# Notebook: a nanobody against a citrate-binding protein-like target from Prunus

## The starting design and how it sat

The target was a citrate-binding protein-like protein from Prunus; the sequence used may be a single domain of it. The binder was a nanobody of 112 residues. Every structure here was modelled, and whether each edit helped or hurt binding was likewise a computed forecast that no experiment has checked. Residue numbers simply count along each chain as shown.

Target sequence: MINGPDSQIINSSYLLQGYNYSSGVWEFEAYGYVPYGTSSVCIMQVFGASAPHATTLMLRVYNGSLMYYTGPVLVPNIYDKWFKLNVIHDVDAAKLKVFIDGSLKLEADGRGGTSHAFKCGVYAQHNDSFYMESRWKHIQVLRK

Starting binder sequence: EVQLVESGGGLVQAGGSLRLSCVASGIIIELHNIAWYRQPPGNERDWVATIYRTKTSYADSVKGRFTVSRDNAKNTLYLQMNSLEPEDTATYYCWDEFLDIWGQGTLVTVSS

Computed backbone of the complex, before any changes:
């Protein structure tokens, strides 16, 4: 189990990086918070994939909706509340599961790659994302 | 508005060289995963090369002949194509993996 510090990330195209892994079943667990006004940003990702992809998972906020890349929508309004996020990555099975507040919201295929990391923060997707913020607490990375 | 605009295509003799450009607007290209694809006449788009941060990757068919690079100050991705072969004839596209956005393409024709 690897714990991360509580964090507030403001107006930076930056993601905090956790422990690198290459095999097995891993879980990111944290409480996240996105204040109203943050849009067009990635707030959490699973980094690493086979070319041409760089990432296996991106969770993005567009106008309050939490999305898998550009769709589907996982949660229509994530603003102004703490939510519990659990992301399970089974590297060998090439499968991911995303839970919000204990409810399964997404099952996705892996994208290959030889090294992965969980990341969270704000990472601008468009240059018009003038104000960007996410908050994170109780960050844990677990090997199952 | 995010756009990717390719340029630099043209007619070139086999064995020649050509440099393609992909100019991005609406993003900071250094922060994105951008790839080159090509679509030969009558065929599907094939992956060519990718650069993300400092890591580059190439399709086997172009390794050693093509080099992808980035100029952060100009927000531009480049594809240097050397030792061109007729099989390299295609419309070349850049693609932003994070946004799933394509440029409109630039035609490269390699004659015998």
């Amino acid at each position: 189990m690897i714990n991360g510090p509580d964090s507030q990330i403001i107006n930076s195209s930056y993601l905090l990086q956790g422990y690198n892994y290459s095999s097995g079943v891993w879980e990111f667990e944290a409480y996240g918070y996105v204040p109203y006004g943050t849009s067009s940003v990635c707030i959490m990702q699973v980094f690493g994939a086979s070319a041409p992809h760089a990432t296996t998972l991106m969770l993005r906020v567009y106008n309050g909706s939490l999305m898998y890349y550009t769709g589907p929508v996982l949660v229509p309004n994530i603003y102004d509340k703490w939510f519990k996020l659990n992301v399970i990555h089974d590297v060998d099975a090439a499968k991911l599961k995303v839970f919000i507040d204990g409810s399964l919201k997404l099952e996705a295929d892996g994208r290959g790659g030889t090294s992965h990391a969980f990341k969270c923060g704000v990472y601008a997707q468009h240059n018009d994302s003038f104000y960007m913020e996410s908050r994170w607490k109780h960050i844990q990375v677990l090997r199952k | 508005e995010v756009q990717l605009v390719e340029s630099g295509g043209g007619l070139v003799q086999a064995g020649g060289s050509l440099r393609l450009s992909c100019v991005a607007s609406g993003i900071i290209i250094e922060l994105h995963n951008i790839a080159w694809y090509r679509q030969p006449p009558g065929n599907e788009r094939d992956w060519v090369a990718t650069i993300y941060r400092t890591k580059t990757s190439y399709a086997d068919s172009v390794k050693g002949r093509f080099t992808v690079s980035r100029d952060n100050a100009k927000n531009t991705l480049y594809l240097q194509m050397n030792s061109l072969e007729p099989e390299d004839t295609a419309t070349y596209y850049c693609w932003d993996e994070f946004l799933d956005i394509w440029g409109q393409g630039t035609l490269v024709t390699v004659s015998s």

The modelled binder lay across target strands carrying Phe47, Met58 and Arg60 and the loops around Pro52 and His126. From CDR1, Gly26 made a backbone-to-backbone hydrogen bond with target Asn127, Leu31 lay against target Tyr123, His32 met target Gln125, and the Asn33 side chain hydrogen-bonded to the backbone of target Pro52. In CDR2, Thr50 touched target Pro52, while Tyr52 covered target Phe47 and Ala54. Framework Trp47 and CDR3 Trp95 also rested on target Pro52. Further along CDR3, Glu97 reached target His53 and Arg111, Phe98 filled a space by target Thr55 and Met58, and Leu99 lay on target His126.

## CDR3 and the outer end of CDR1

Round 1 made two edits, Glu30Tyr in CDR1 and Glu97Asp in CDR3. Together they brought a large predicted gain over the starting design, and the pair became the current lead. Residue 30 had no steady target contact before or after. Asp97 kept the hydrogen bonds to target His53 and to the backbone of target Ala54, but its shorter side chain no longer formed the salt bridge with target Arg111. Nearby, Phe98 gained contact with target Ala54 and lost Thr55. These contacts did not explain so large a gain, and the round could not divide the credit between the edits.

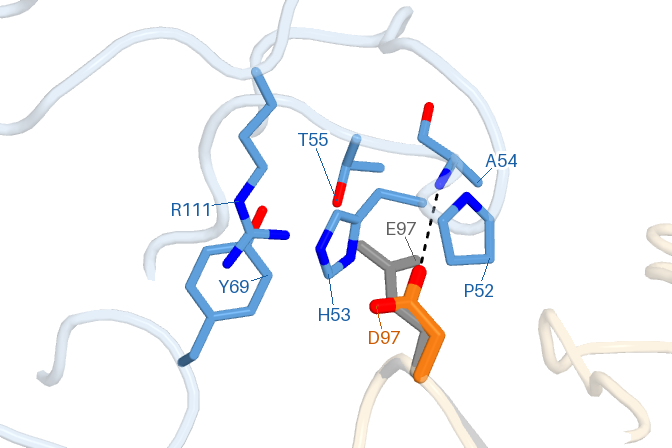
Close-up of Glu97Asp, old side chain gray and new one orange, with target residues including His53, Ala54 and Arg111 in blue. Dashes in these pictures mark polar contacts in a single prediction; the text follows the consensus of the predictions, so the two can differ.

Round 2 tried Gly26Val, at the start of CDR1. Predicted affinity fell far below that of the current lead, so glycine stayed. Gly26 had shared a backbone-to-backbone hydrogen bond with target Asn127; Val26 lost it and only grazed target His126 and Asn127. The likely reason is that valine's added bulk did not fit where the bare glycine backbone had come close.

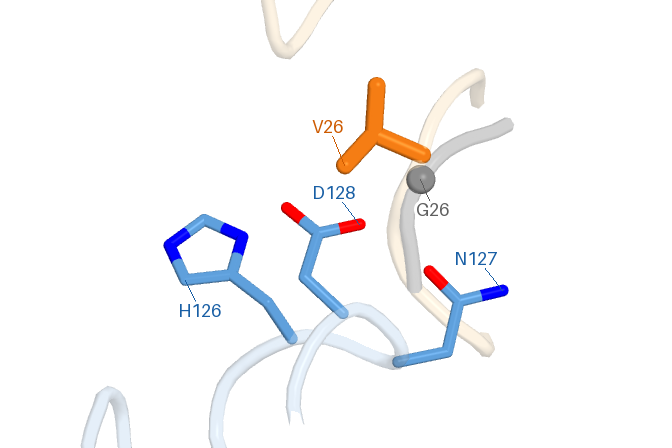
Close-up of Gly26Val beside target His126, Asn127 and Asp128.

Round 3 put a charge near the end of CDR3 with Leu99Asp. The edit was computed to be favorable, a plain improvement, and was carried forward. Leu99 had only lain against target His126. Asp99 kept that contact, added a hydrogen bond to the same histidine, and formed a salt bridge with target Arg60. An acid probably suited this spot because it could pair with a positive charge, as leucine could not.

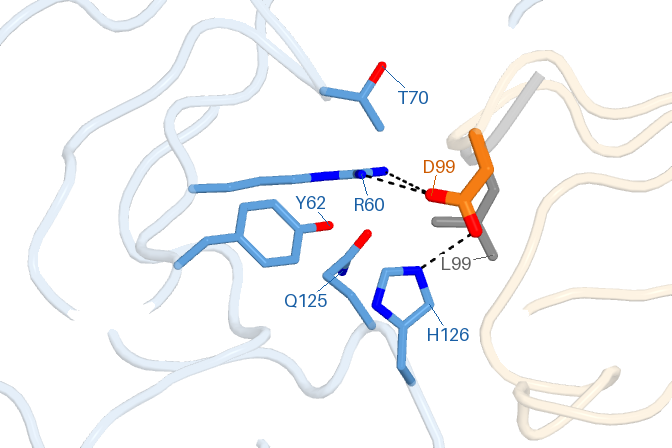
Close-up of Leu99Asp near target Arg60, Gln125 and His126.

## The CDR2 face

Round 4 tested Tyr52Leu. The modelled interface deteriorated badly against the current lead, and Tyr52 was kept. That tyrosine had covered target Phe47 and Ala54 and hydrogen-bonded to target Tyr123. Leu52 made only faint contact with all three, although binder Ile28 picked up target Asn127. Leucine has neither the aromatic ring nor the hydroxyl, which plausibly accounts for the loss.

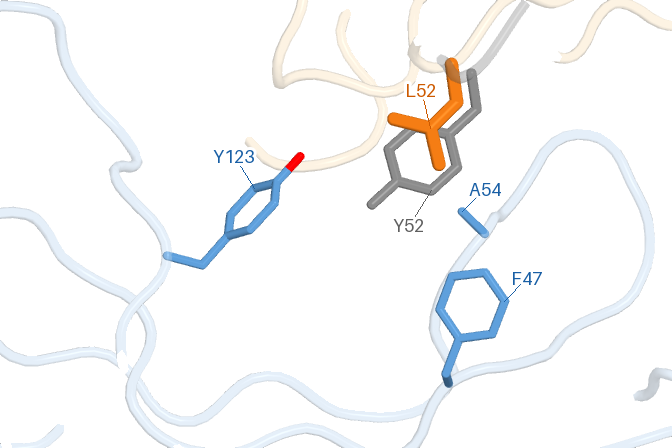
Close-up of Tyr52Leu with target Phe47, Ala54 and Tyr123.

Round 5 enlarged a neighboring CDR2 residue with Thr50Tyr. This was a plain predicted loss, and threonine remained in the lead. Thr50 had scarcely met target Pro52, whereas Tyr50 packed against both Ala51 and Pro52 of the target. More contact therefore came with a poorer forecast, and the contacts did not show why.

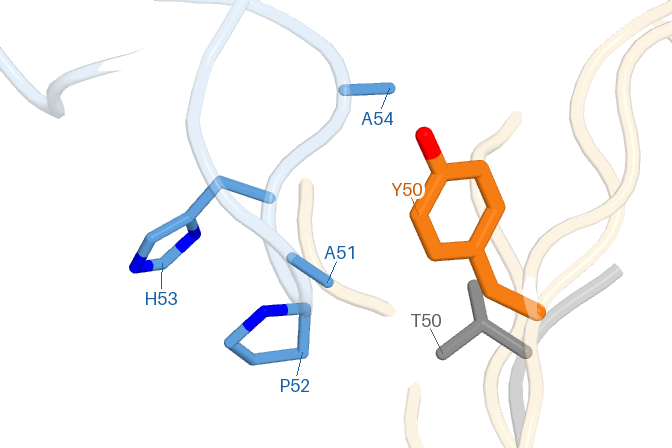
Close-up of Thr50Tyr with target Ala51, Pro52, His53 and Ala54.

## CDR1 and CDR3 around target residues 124 to 127

Round 6 made the CDR1 edit His32Phe. Predicted affinity rose plainly, and phenylalanine entered the current lead. His32 had touched target Gln125 and hydrogen-bonded to its backbone. Phe32 gave up that bond but spread over target Ala124, Gln125 and His126, while binder Phe98 gained contact with Ala124. There were costs: Phe98 lost its backbone hydrogen bond to target Arg60, and Asp99 lost its salt bridge with that arginine. The broader apolar, aromatic contact seems to have outweighed them.

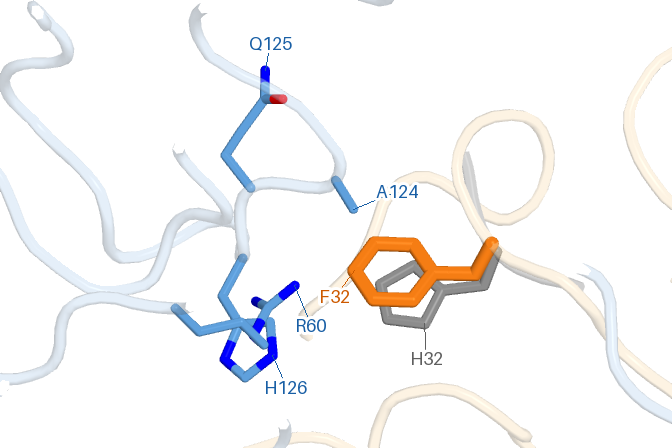
Close-up of His32Phe with target Arg60, Ala124, Gln125 and His126.

Round 7 tried Leu31Pro, next door in CDR1. It was computed to be strongly unfavorable, and Leu31 stayed. In the current lead this leucine made only slight contact with target Ala124 and Gln125. The model gave no reliable placement for Pro31, so the contacts could not say what went wrong.

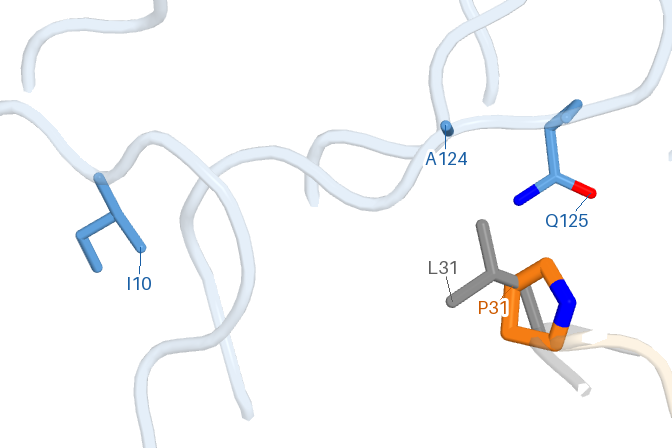
Close-up of Leu31Pro with target Ile10, Ala124 and Gln125.

Round 8 returned to CDR3 with Asp99Leu, undoing the edit of round 3 now that Phe32 was in place. There was a large predicted loss, and Asp99 was retained. In the lead, Asp99 hydrogen-bonded to target His126 and lay against it, even without the Arg60 salt bridge. Leu99 could not be placed dependably. The lost polar bond to His126 may be part of the reason, since leucine's side chain cannot make one.

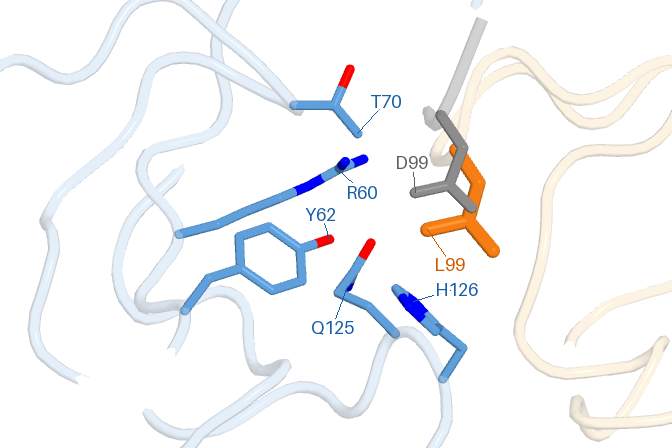
Close-up of Asp99Leu with target Arg60, Tyr62, Thr70, Gln125 and His126.

Round 9 combined Leu31His in CDR1 with Phe98Ile in CDR3. The modelled interface was far worse than the current lead's, and neither edit was kept. His31 gained contact with target Tyr123 and Ala124. Ile98 held on to target Met58 but lost Ala54, Thr55 and Ala124, which Phe98 had also covered. Elsewhere, the Gly26 backbone bond to target Asn127 disappeared, while Asp99 regained its salt bridge with target Arg60. Isoleucine's smaller, non-aromatic side chain may have left the space around residue 98 underfilled, but the pair did not separate its effect from that of His31.

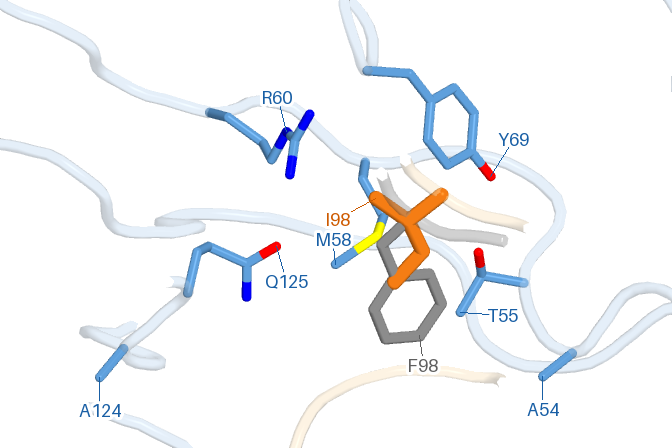
Close-up of Phe98Ile with target residues including Ala54, Thr55, Met58 and Ala124.

## The center of CDR1 and its CDR3 neighbors

Round 10 replaced a polar residue with a large aromatic one, Asn33Phe. Predicted affinity dropped a long way, and Asn33 stayed in the lead. Its side chain had hydrogen-bonded to the backbone of target Pro52 and rested on target Ala54. Phe33 had no trustworthy position in the model. Phenylalanine is bulkier and cannot supply that side-chain bond, a likely source of the trouble.

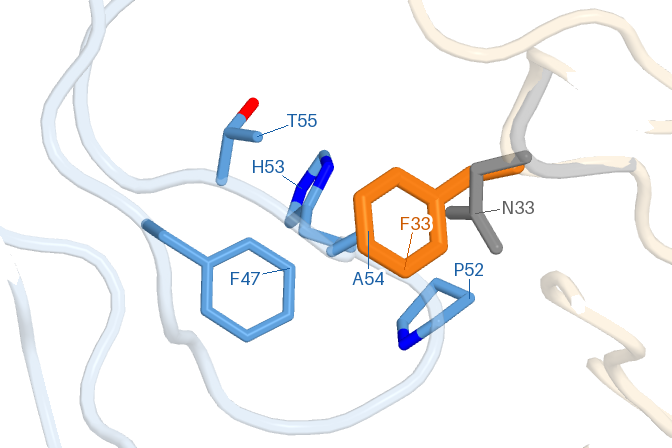
Close-up of Asn33Phe, laid onto the earlier design's pose, with target Phe47, Pro52, His53, Ala54 and Thr55.

Round 11 paired Phe32Asn with Phe98Tyr. Together they were computed to be much less favorable than the current lead, which was left unchanged. Asn32 formed a side-chain hydrogen bond to the backbone of target Gln125 but lost the broad packing of Phe32. Tyr98 kept target Ala54, Thr55 and Met58 but lost Ala124. The Asp99 salt bridge with target Arg60 came back without rescuing the forecast. Lost apolar cover at residue 32 may have mattered, though the two edits were not separated.

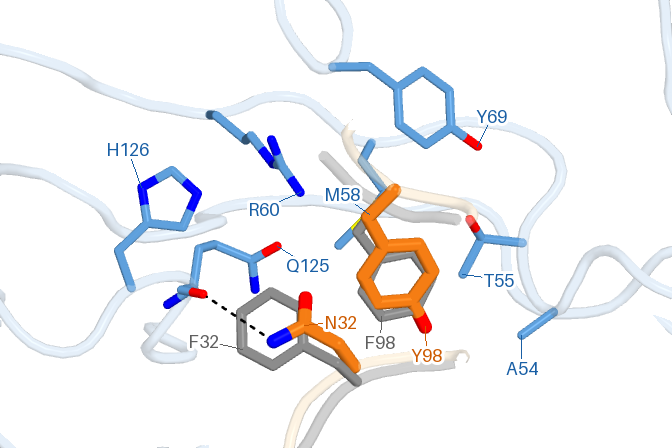
Close-up of Phe32Asn and Phe98Tyr with target residues including Thr55, Met58, Arg60, Gln125 and His126.

Round 12 joined Asn33Ala to Asp99Leu. The result was another large predicted loss, and both original residues were kept. Neither new side chain had a dependable position. Alanine cannot make the side-chain bond of Asn33 to the backbone of target Pro52, but Asp99Leu had already been strongly unfavorable alone, so alanine's own share stayed unknown.

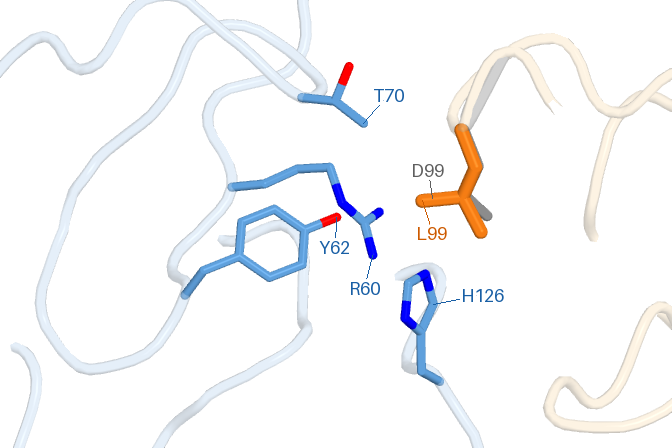
Close-up of Asp99Leu, laid onto the earlier design's pose, with target Arg60, Tyr62, Thr70 and His126.

Round 13 placed a positive charge in CDR1 with Phe32Lys. The modelled interface deteriorated sharply, and Phe32 held its place. Lys32 packed on target Gln125 and hydrogen-bonded to both its side chain and its backbone, but contact with target Ala124 and His126 was gone. The salt bridge from Asp99 to target Arg60 returned, yet Lys32 also sat near that arginine. Repulsion between like charges, together with the lost aromatic packing, is a reasonable explanation.

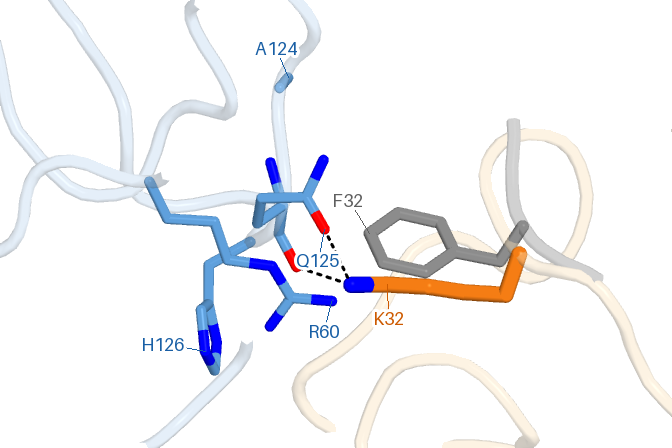
Close-up of Phe32Lys with target Arg60, Ala124, Gln125 and His126.

## CDR2 again, with Asn33

Round 14 tried Ser57Asp, at the edge of CDR2. Predicted affinity was essentially unchanged, and serine stayed. Ser57 had just brushed target Ala51, and Asp57 packed on it more fully. A small apolar alanine offers a charged side chain little to pair with, which may be why the added contact brought nothing.

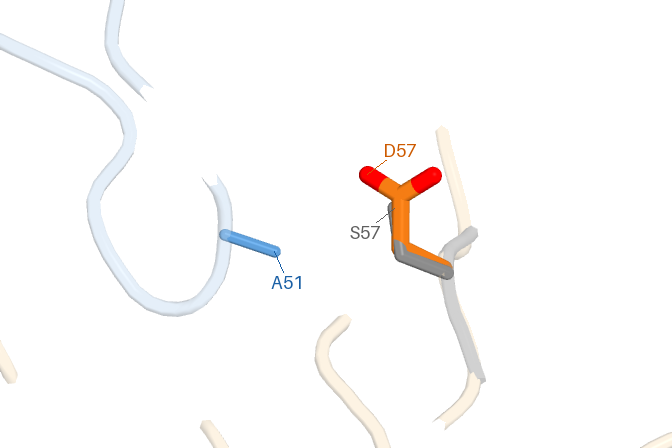
Close-up of Ser57Asp with target Ala51.

Round 15 tested Tyr52Leu once more, now with Ser57Tyr. The pair suffered a large predicted loss against the current lead and was not adopted. Neither Leu52 nor Tyr57 settled into a clear position. Losing the aromatic Tyr52 from target Phe47 and Ala54 probably contributed, as the same edit had been strongly unfavorable alone; the effect of Tyr57 remained unresolved.

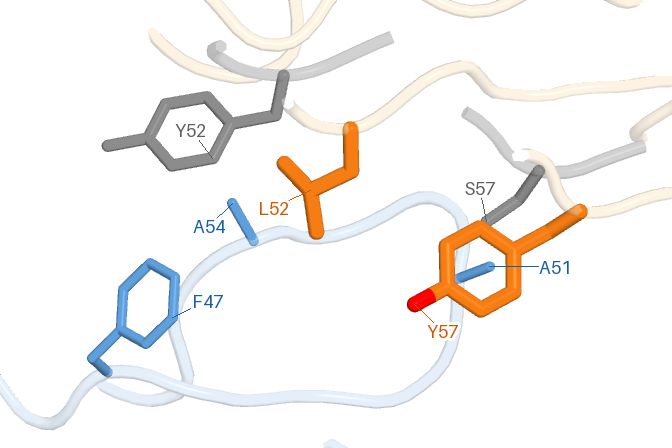
Close-up of Tyr52Leu and Ser57Tyr with target Phe47, Ala51 and Ala54.

Round 16 combined Asn33Gln with Thr50Tyr. It was computed to be far less favorable, so Asn33 and Thr50 remained. The model placed neither replacement reliably. Glutamine keeps the polar amide but is longer, which may have upset the close fit to target Pro52 and Ala54. Thr50Tyr had already been unfavorable alone, however, so the blame could not be assigned.

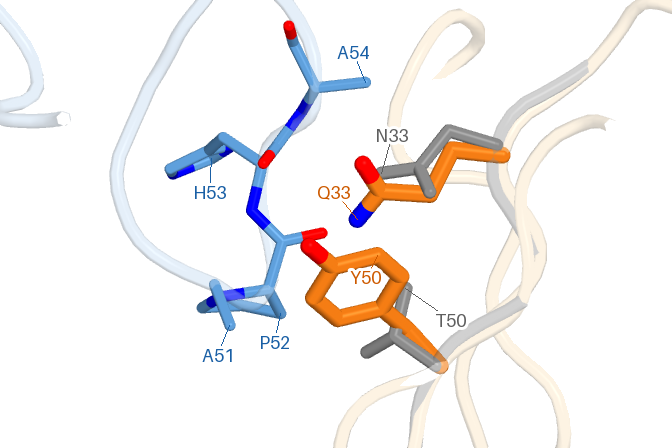
Close-up of Asn33Gln and Thr50Tyr, laid onto the earlier design's pose, with target Ala51, Pro52, His53 and Ala54.

## The final lead

The best design was the one reached in round 6, carrying Glu30Tyr, His32Phe, Glu97Asp and Leu99Asp. Its predicted affinity was far above that of the starting design, and its modelled interface was well defined. In that final model, Asp97 did form a salt bridge with target Arg111.

Final binder sequence: EVQLVESGGGLVQAGGSLRLSCVASGIIIYLFNIAWYRQPPGNERDWVATIYRTKTSYADSVKGRFTVSRDNAKNTLYLQMNSLEPEDTATYYCWDDFDDIWGQGTLVTVSS

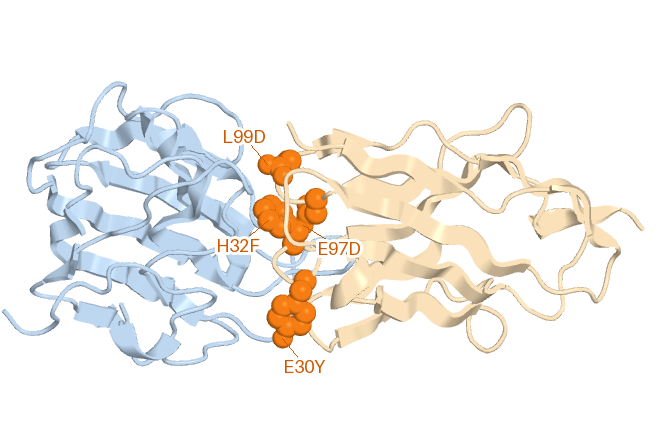
The whole final complex, target pale blue and binder pale orange, with the side chains that differ from the start as orange spheres.

## What this target wants from a binder

The predictions favored an aromatic, apolar side chain at residue 32, over target Ala124, Gln125 and His126. Phenylalanine did better than histidine, and lysine did much worse; asparagine failed only in company. At residue 99 they favored an acid facing target His126 and Arg60, with leucine poorer in both settings tried.

Tyr52 was preferred against target Phe47 and Ala54, and Asn33 against target Pro52 and Ala54. Phenylalanine at 33 was strongly unfavorable alone, while alanine and glutamine were tested only beside other unfavorable edits. Gly26 was best left bare near target Asn127. Phe98 appeared valuable among target Ala54, Thr55, Met58 and Ala124, but its replacements were never tested alone. Asp97 suited the polar surroundings of target His53 and Arg111, although its benefit was never separated from that of Tyr30.

The predictions advised against proline at 31, tyrosine at 50 and positive charge near target Arg60. Residue 57 tolerated aspartate without gaining from it. Extra contact was a poor guide by itself: Tyr50 and Lys32 both touched the target, and both were predicted to weaken binding.